# Designing a minibinder for a Christensenella YlxR domain-containing protein

This site on the YlxR domain-containing protein from Christensenella mixes arginines and lysines with methionines, valines and stretches of accessible backbone. A binder has to cover nonpolar surface while accommodating positive charges and hydrogen-bonding groups that are costly to take out of water. All structures and outcomes here are computed predictions, and none comes from an experiment.

Target sequence: MTRIRRKTNKKVVGLNKKQPVRMCVACRAGKPKRELVRLVRTKEGMLSVDETGKAQGRGAYVCADEACIEKAKKIFPKVMRCEMDETIYEKLMRIACRHGK

Starting minibinder, 81 residues: SINEIADFIKSLEPEIKNLGYDDKEDKIAERVQERFNVDMVVLPPEGDAMVFRLRMKDGSIYLIKMIGIENISIFKVGEEQ

Here is the predicted structure of the unmutated complex.
Amino acid sequence: MTRIRRKTNKKVVGLNKKQPVRMCVACRAGKPKRELVRLVRTKEGMLSVDETGKAQGRGAYVCADEACIEKAKKIFPKVMRCEMDETIYEKLMRIACRHGK
Amino acid sequence: SINEIADFIKSLEPEIKNLGYDDKEDKIAERVQERFNVDMVVLPPEGDAMVFRLRMKDGSIYLIKMIGIENISIFKVGEEQ
């Protein structure tokens, strides 16, 4: 039986370390970036949900989970100096719904 | 050592200067973990600072705060057994 599962070949450089990890601002759990939702503060000082991961600006991350999103409403003013308006909150909750949590 | 890690981070400036914020954080953590075989996690920012938690092989834990490549502060914050 061959070890087809983990082609050590491609894990040498990028995977002798962990995948890029961020900490959810709400629950403080460390997770791979792709398991989290990125919120970005643009240089205009506006908060935006960055579904692409490529938006310019300072990023903060939150679990796609109703409880964490609720807590993030209080935390983002402290961390990002940006308010989370209802449009952003609604978008986050929609994303959480798509993750089946 | 911690001083070696700080110097190494400063040496990354050419690699990171053209990257966006998140990509800078990812590159720094990636390169430090590779070079020193340590565990490094990007934490939420503090004001304008990038913040990382570093766990050394000996179990010591440090907090690294950076405002640009020239302003790196490192604090020992604990140990794990």
């Amino acid at each position: 039986m061959t070890r087809i599962r983990r082609k050590t070949n491609k894990k040498v450089v990028g995977l002798n370390k962990k995948q890029p990890v961020r900490m959810c601002v709400a629950c403080r759990a460390g997770k791979p970036k792709r398991e989290l939702v990125r919120l970005v503060r643009t240089k205009e000082g506006m908060l935006s949900v960055d579904e692409t991961g490529k938006a310019q600006g300072r990023g903060a991350y939150v679990c796609a989970d109703e409880a964490c999103i609720e807590k993030a409403k209080k935390i983002f003013p402290k961390v990002m100096r940006c308010e989370m308006d209802e449009t952003i909150y609604e978008k986050l909750m929609r994303i959480a719904c798509r993750h089946g949590k | 050592s911690i001083n070696e890690i700080a110097d190494f981070i400063k040496s990354l400036e050419p690699e990171i200067k053209n990257l966006g914020y998140d990509d800078k954080e990812d590159k720094i953590a990636e390169r430090v973990q590779e070079r020193f075989n340590v565990d490094m996690v990007v934490l939420p920012p503090e004001g304008d600072a990038m913040v990382f938690r570093l766990r050394m092989k000996d179990g010591s834990i440090y907090l690294i705060k950076m405002i640009g490549i020239e302003n790196i502060s490192i604090f020992k914050v604990g140990e794990e057994q």

The binder initially meets the site with its second helix, its first strand and the loop after that strand. Each variant is made from, and compared with, the template, meaning the best design so far. Mutations are always in the binder, and target residues are labelled as such.

## The second helix

Asp22Met replaces an aspartate that forms a salt bridge with target Arg38 and hydrogen bonds with target Tyr61 and, through its backbone, target Arg22. The variant comes out about level in the prediction and is not kept. In a shifted pose, methionine lies against target Lys33, Arg38, Gly53 and Tyr61, so new packing may offset the lost polar contacts.

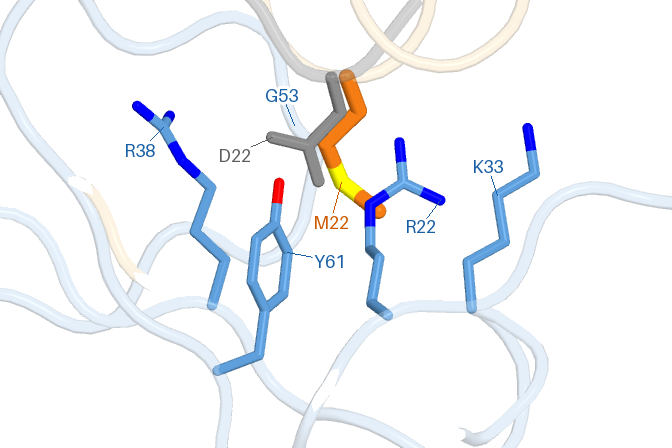
Asp22Met, with the old side chain in gray, the new one in orange, and target residues including Arg22, Arg38 and Tyr61 in blue. Throughout, dashed lines are the polar contacts of just the one model drawn; the text counts only contacts that most of the models share.

One turn along, Asp26Met changes a residue that touches target Pro20 and pairs with the charges of target Arg22 and Lys33. The prediction is essentially unchanged, and the template stays. Methionine rests on target Pro20 and Arg22, while a shift in pose lets binder Asp22 pair with that arginine, perhaps in compensation.

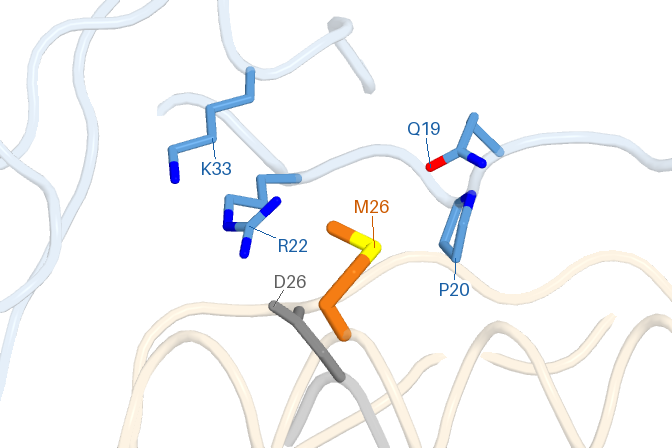
Asp26Met beside target Pro20, Arg22 and Lys33.

Gln33Lys adds a positive charge at a helix position with no lasting target contact. It makes no appreciable difference and is dropped. Lysine finds no steady partner either, which probably explains the tie.

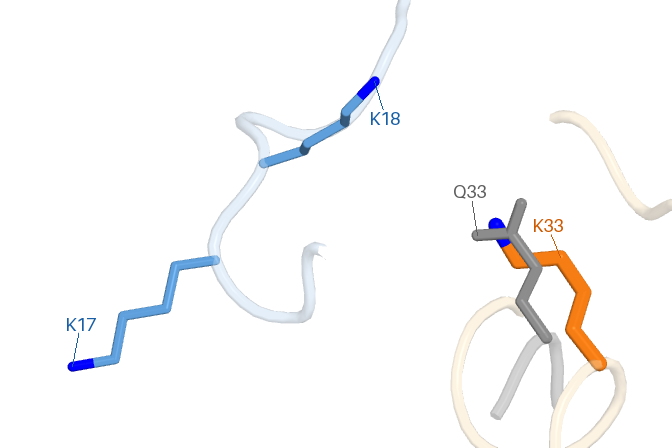
Gln33Lys with target Lys17 and Lys18.

Asp22Leu and Asp26Ala together remove the carboxylates facing target Arg38, Arg22 and Lys33. This variant falls far behind in the prediction. It cannot be placed reliably on the target, so its contacts are unknown, but losing both acids may leave too little to balance the basic patch.

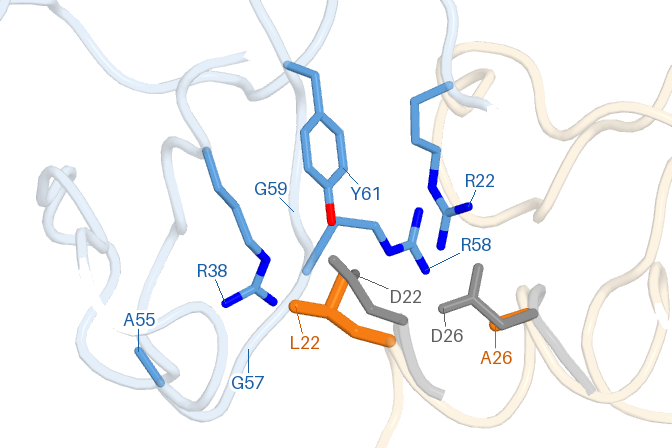
Asp22Leu and Asp26Ala laid onto the template's pose, near target Arg22, Arg38 and Tyr61.

## The first strand

Val41Met lengthens a side chain that only grazes target Val21. The variant comes out far ahead and becomes the template. Methionine reaches across target Val21, Arg22, Met23 and Gly30, and neighboring binder Val42 gains backbone hydrogen bonds with target Val21 and Met23. The flexible nonpolar chain appears to seat the strand where the backbones can pair. Binder Glu34 also picks up target Lys17.

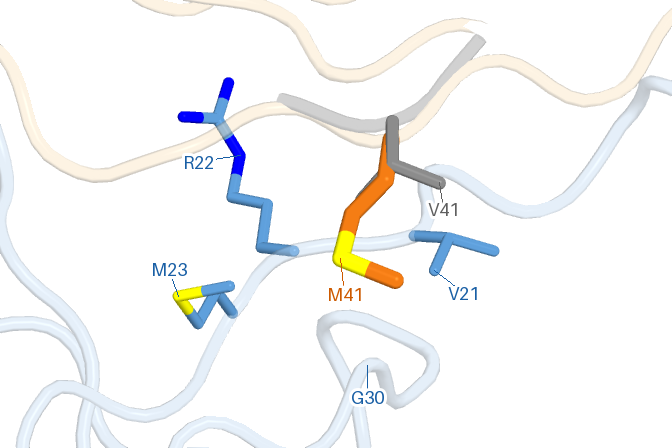
Val41Met among target Val21, Arg22, Met23 and Gly30.

Glu34Gln with Met41Gln alters both that contact with target Lys17 and the methionine's packing. The pair lands behind the template. The pose moves, Gln34 has no steady partner, Gln41 only brushes target Met23 and Gly30, and the backbone pairing of binder Val42 disappears. This suggests that position 41 needs nonpolar character as well as length, although neither mutation is tested alone.

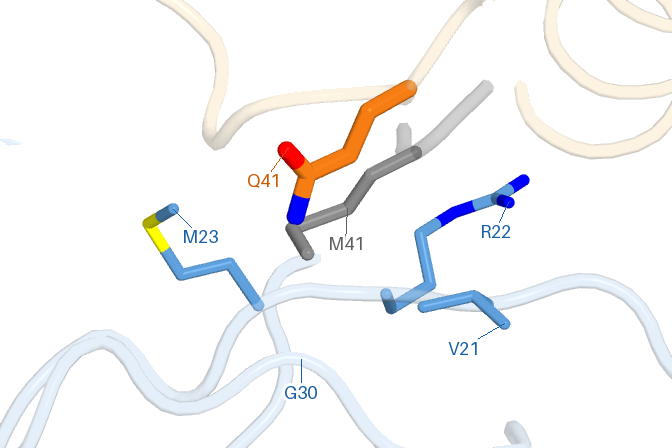
Met41Gln with target Val21, Arg22, Met23 and Gly30.

## The helix acids and the loop

Asp26Tyr replaces the acid paired with target Arg22 and Lys33, while Pro44Met replaces a loop proline resting on target Met23 and Val25. The prediction puts this variant far behind, with no dependable pose. Lost charge, added bulk or a looser loop could each contribute.

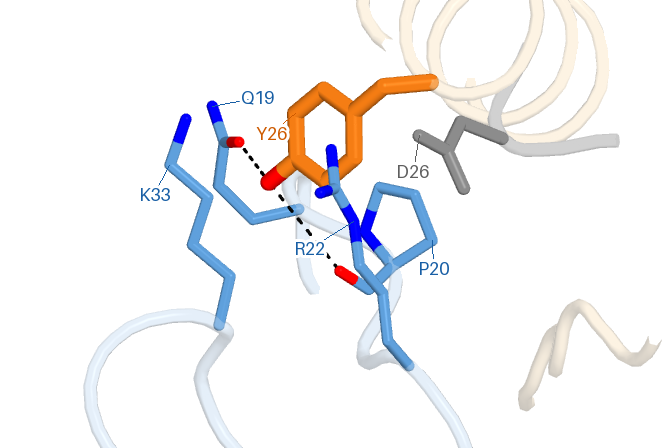
Asp26Tyr near target Pro20, Arg22 and Lys33.

Asp26Leu changes only the acid that bridges to target Arg22 and Lys33. It too trails by a wide margin. Leucine touches the arginine but cannot balance its charge, and binder Glu34 loses target Lys17. Since methionine is tolerated here in the starting design, charge alone is an incomplete explanation. Leucine's branching may fit poorly, or the Met41 template may depend more on these salt bridges.

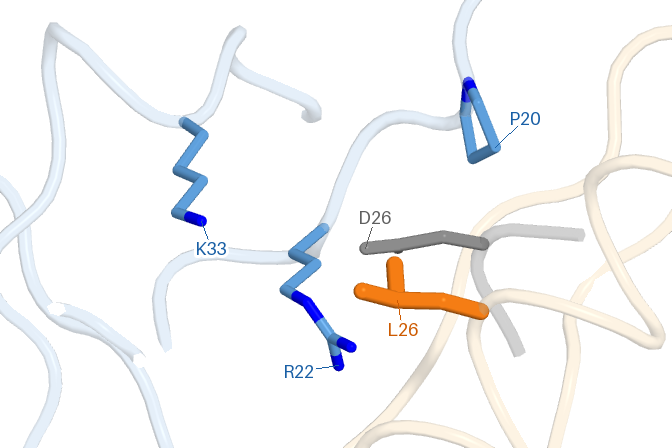
Asp26Leu beside target Pro20, Arg22 and Lys33.

Asp22His and Asp48Glu come as a pair. In this template Asp22 engages target Arg22, Arg38, Gly59 and Tyr61, whereas Asp48 in the loop hardly reaches target Arg58. The variant comes out behind. Glu48 gains a salt bridge with target Arg58, and His22 keeps the hydrogen bond to target Tyr61 but only leans on target Arg38 and Gly53. Binder Glu25 also loses its pairing with target Arg22, so the losses on the helix plausibly outweigh the gain in the loop.

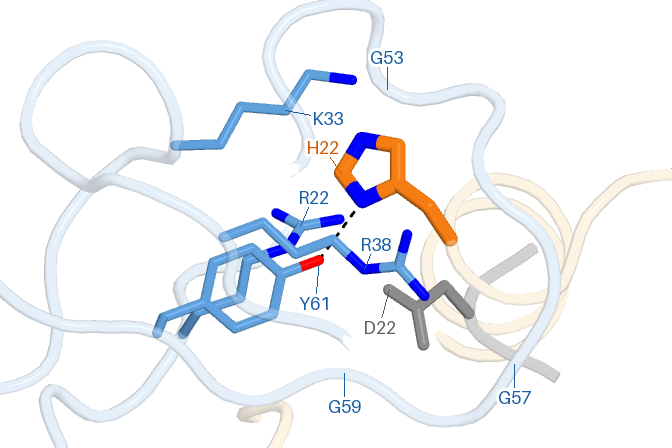
Asp22His among target Arg22, Arg38, Gly53, Gly59 and Tyr61.

Ala49Gly trims a loop residue in marginal contact with target Arg58. The result is roughly a tie, and alanine stays. The glycine backbone hydrogen bonds to that arginine and binder Pro45 reaches target Val79, but binder Glu34 loses target Lys17. These small changes may cancel.

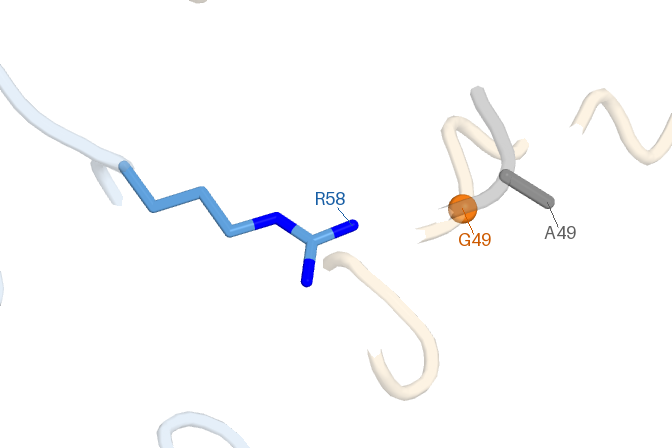
Ala49Gly next to target Arg58.

## The strand and its flanks

Glu34Lys reverses a charge touching target Lys17, and Val42Ala shortens a strand residue that lies on target Arg22 and pairs with the backbone of target Val21 and Met23. Together they finish behind the template. In a shifted pose, Lys34 has no stable contact, and Ala42 still touches the arginine but loses the backbone pairing. Charge repulsion and alanine's weaker preference for strands are both possible causes.

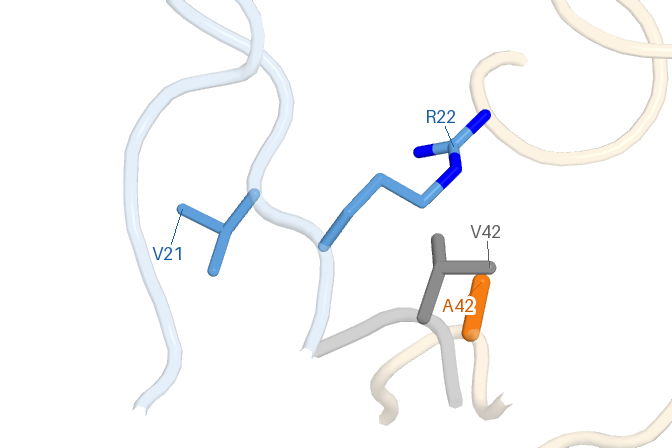
Val42Ala with target Val21 and Arg22.

Val42Ile enlarges the same strand residue over target Arg22, while Pro45Phe replaces a loop proline lying against target Arg58. This variant comes out ahead, and both mutations join Met41 in the template. Isoleucine preserves the backbone pairing and adds target Pro20, phenylalanine spans target Arg58 and Met80, and binder Glu25 gains a salt bridge to target Arg58. Broader nonpolar coverage is a likely reason, though the credit cannot be divided.

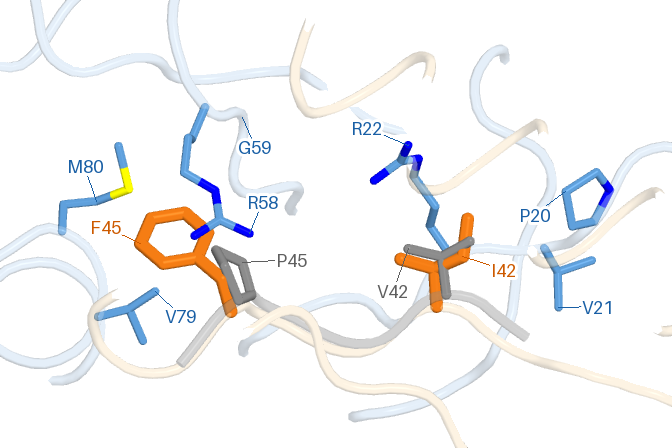
Val42Ile and Pro45Phe with target Pro20, Arg22, Arg58 and Met80.

Ile42Phe puts a ring in place of the side chain covering target Pro20 and Arg22, and Glu70Asp shortens a loop residue with no regular target contact. The prediction drops far below the template. Phe42 retains the backbone pairing but loses the packing, and Asp70 remains unengaged. Binder Pro44 also leaves target Met23, and binder Asp22 loses its bond to target Gly59. A poorly fitting ring seems the likelier cause, but an effect of Asp70 is not excluded.

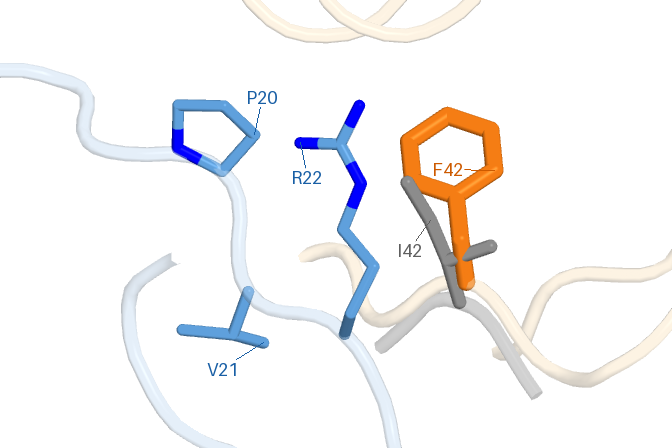
Ile42Phe beside target Pro20, Val21 and Arg22.

Met40Ser changes a strand residue that only skims target Pro20 and Val21. It ends up far behind. Serine makes no lasting contact, the pose shifts, and binder Met41 no longer packs against target Val21 and Met23. Binder Met41 and Leu43 now bond to the backbone of target Val21. The faint contacts of Met40 do not explain so large an effect, so it may instead support the binder's own fold and hold the strand in position.

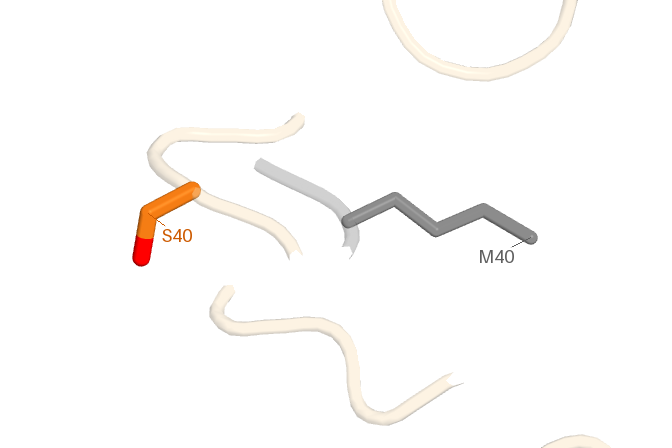
Met40Ser, with the earlier binder laid onto the new pose.

Ile42Lys and Phe45Leu replace the residues covering target Pro20 and Arg22, and target Arg58 and Met80, respectively. The template stays far ahead of this variant, for which no trustworthy pose emerges. A lysine beside target Arg22 could be repelled, and leucine may cover less than the ring does.

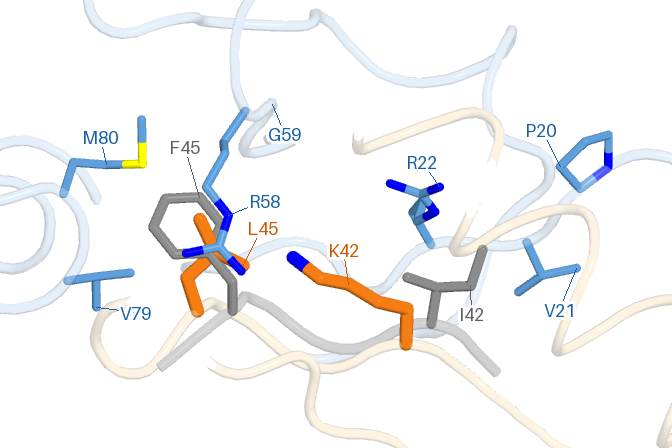
Ile42Lys and Phe45Leu with target Pro20, Arg22, Arg58 and Met80.

## The entry to the second helix

Gly20Asp adds an acid just before the helix, where glycine has no steady target contact. The variant runs about even and is set aside. Aspartate hydrogen bonds to the backbone of target Gly57, which is apparently too little to matter alone.

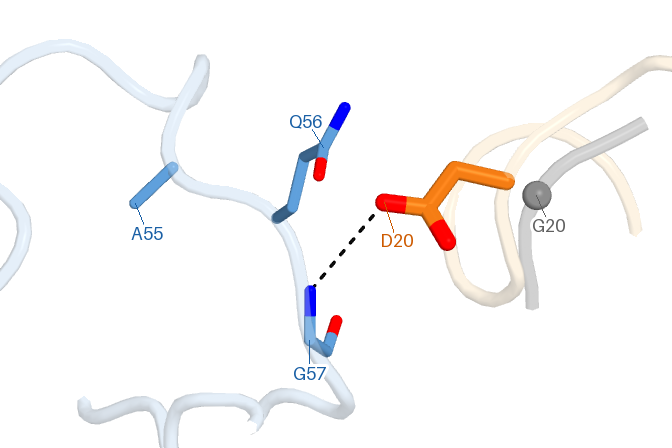
Gly20Asp near target Ala55, Gln56 and Gly57.

Gly20Asp, at that unengaged glycine, is next combined with Tyr21Trp, which enlarges a ring lying against target Arg58. The pair moves ahead in the prediction and becomes the template. Asp20 bonds to target Gly57 again and also touches target Gln56, while Trp21 stays on the arginine. Binder Asp48 trades its backbone bond to target Arg58 for a salt bridge, and binder Glu25 loses its own bridge there. Because Asp20 alone changes little, tryptophan seems to matter, either by itself or with the aspartate. Its broader ring may offer the arginine a better surface.

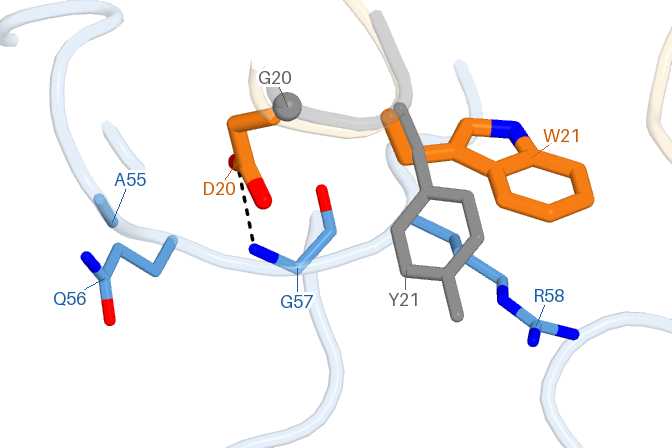
Gly20Asp and Tyr21Trp with target Gln56, Gly57 and Arg58.

## The whole interface

The best design carries Gly20Asp, Tyr21Trp, Val41Met, Val42Ile and Pro45Phe. It comes out far ahead of the starting design, and its interface is predicted with confidence.

Final sequence: SINEIADFIKSLEPEIKNLDWDDKEDKIAERVQERFNVDMMILPFEGDAMVFRLRMKDGSIYLIKMIGIENISIFKVGEEQ

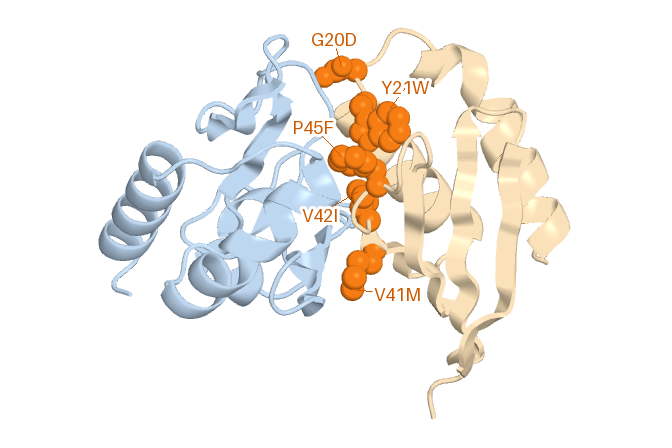
The final complex, with the target in pale blue, the binder in pale orange and the side chains that differ from the start as orange spheres.

The predictions favor a binder strand that pairs with the backbone of target Val21 and Met23. A long nonpolar methionine at position 41 gives the clearest gain from a single mutation, and it is best accompanied by a beta-branched residue such as isoleucine at 42 and a retained Met40. On the helix, acids at 22, 25 and 26 complement target Arg22, Lys33 and Arg38. Around target Arg58, the favored design places aromatic rings at 21 and 45 and an acid at 48, although each ring is tested only alongside another mutation.

The predictions disfavor serine at 40, leucine at 26 and removing Asp22 and Asp26 together, even though methionine can replace either acid in the starting design. Glutamine at 41 and alanine, phenylalanine or lysine at 42 are also best avoided, with the caution that this evidence comes from double mutants.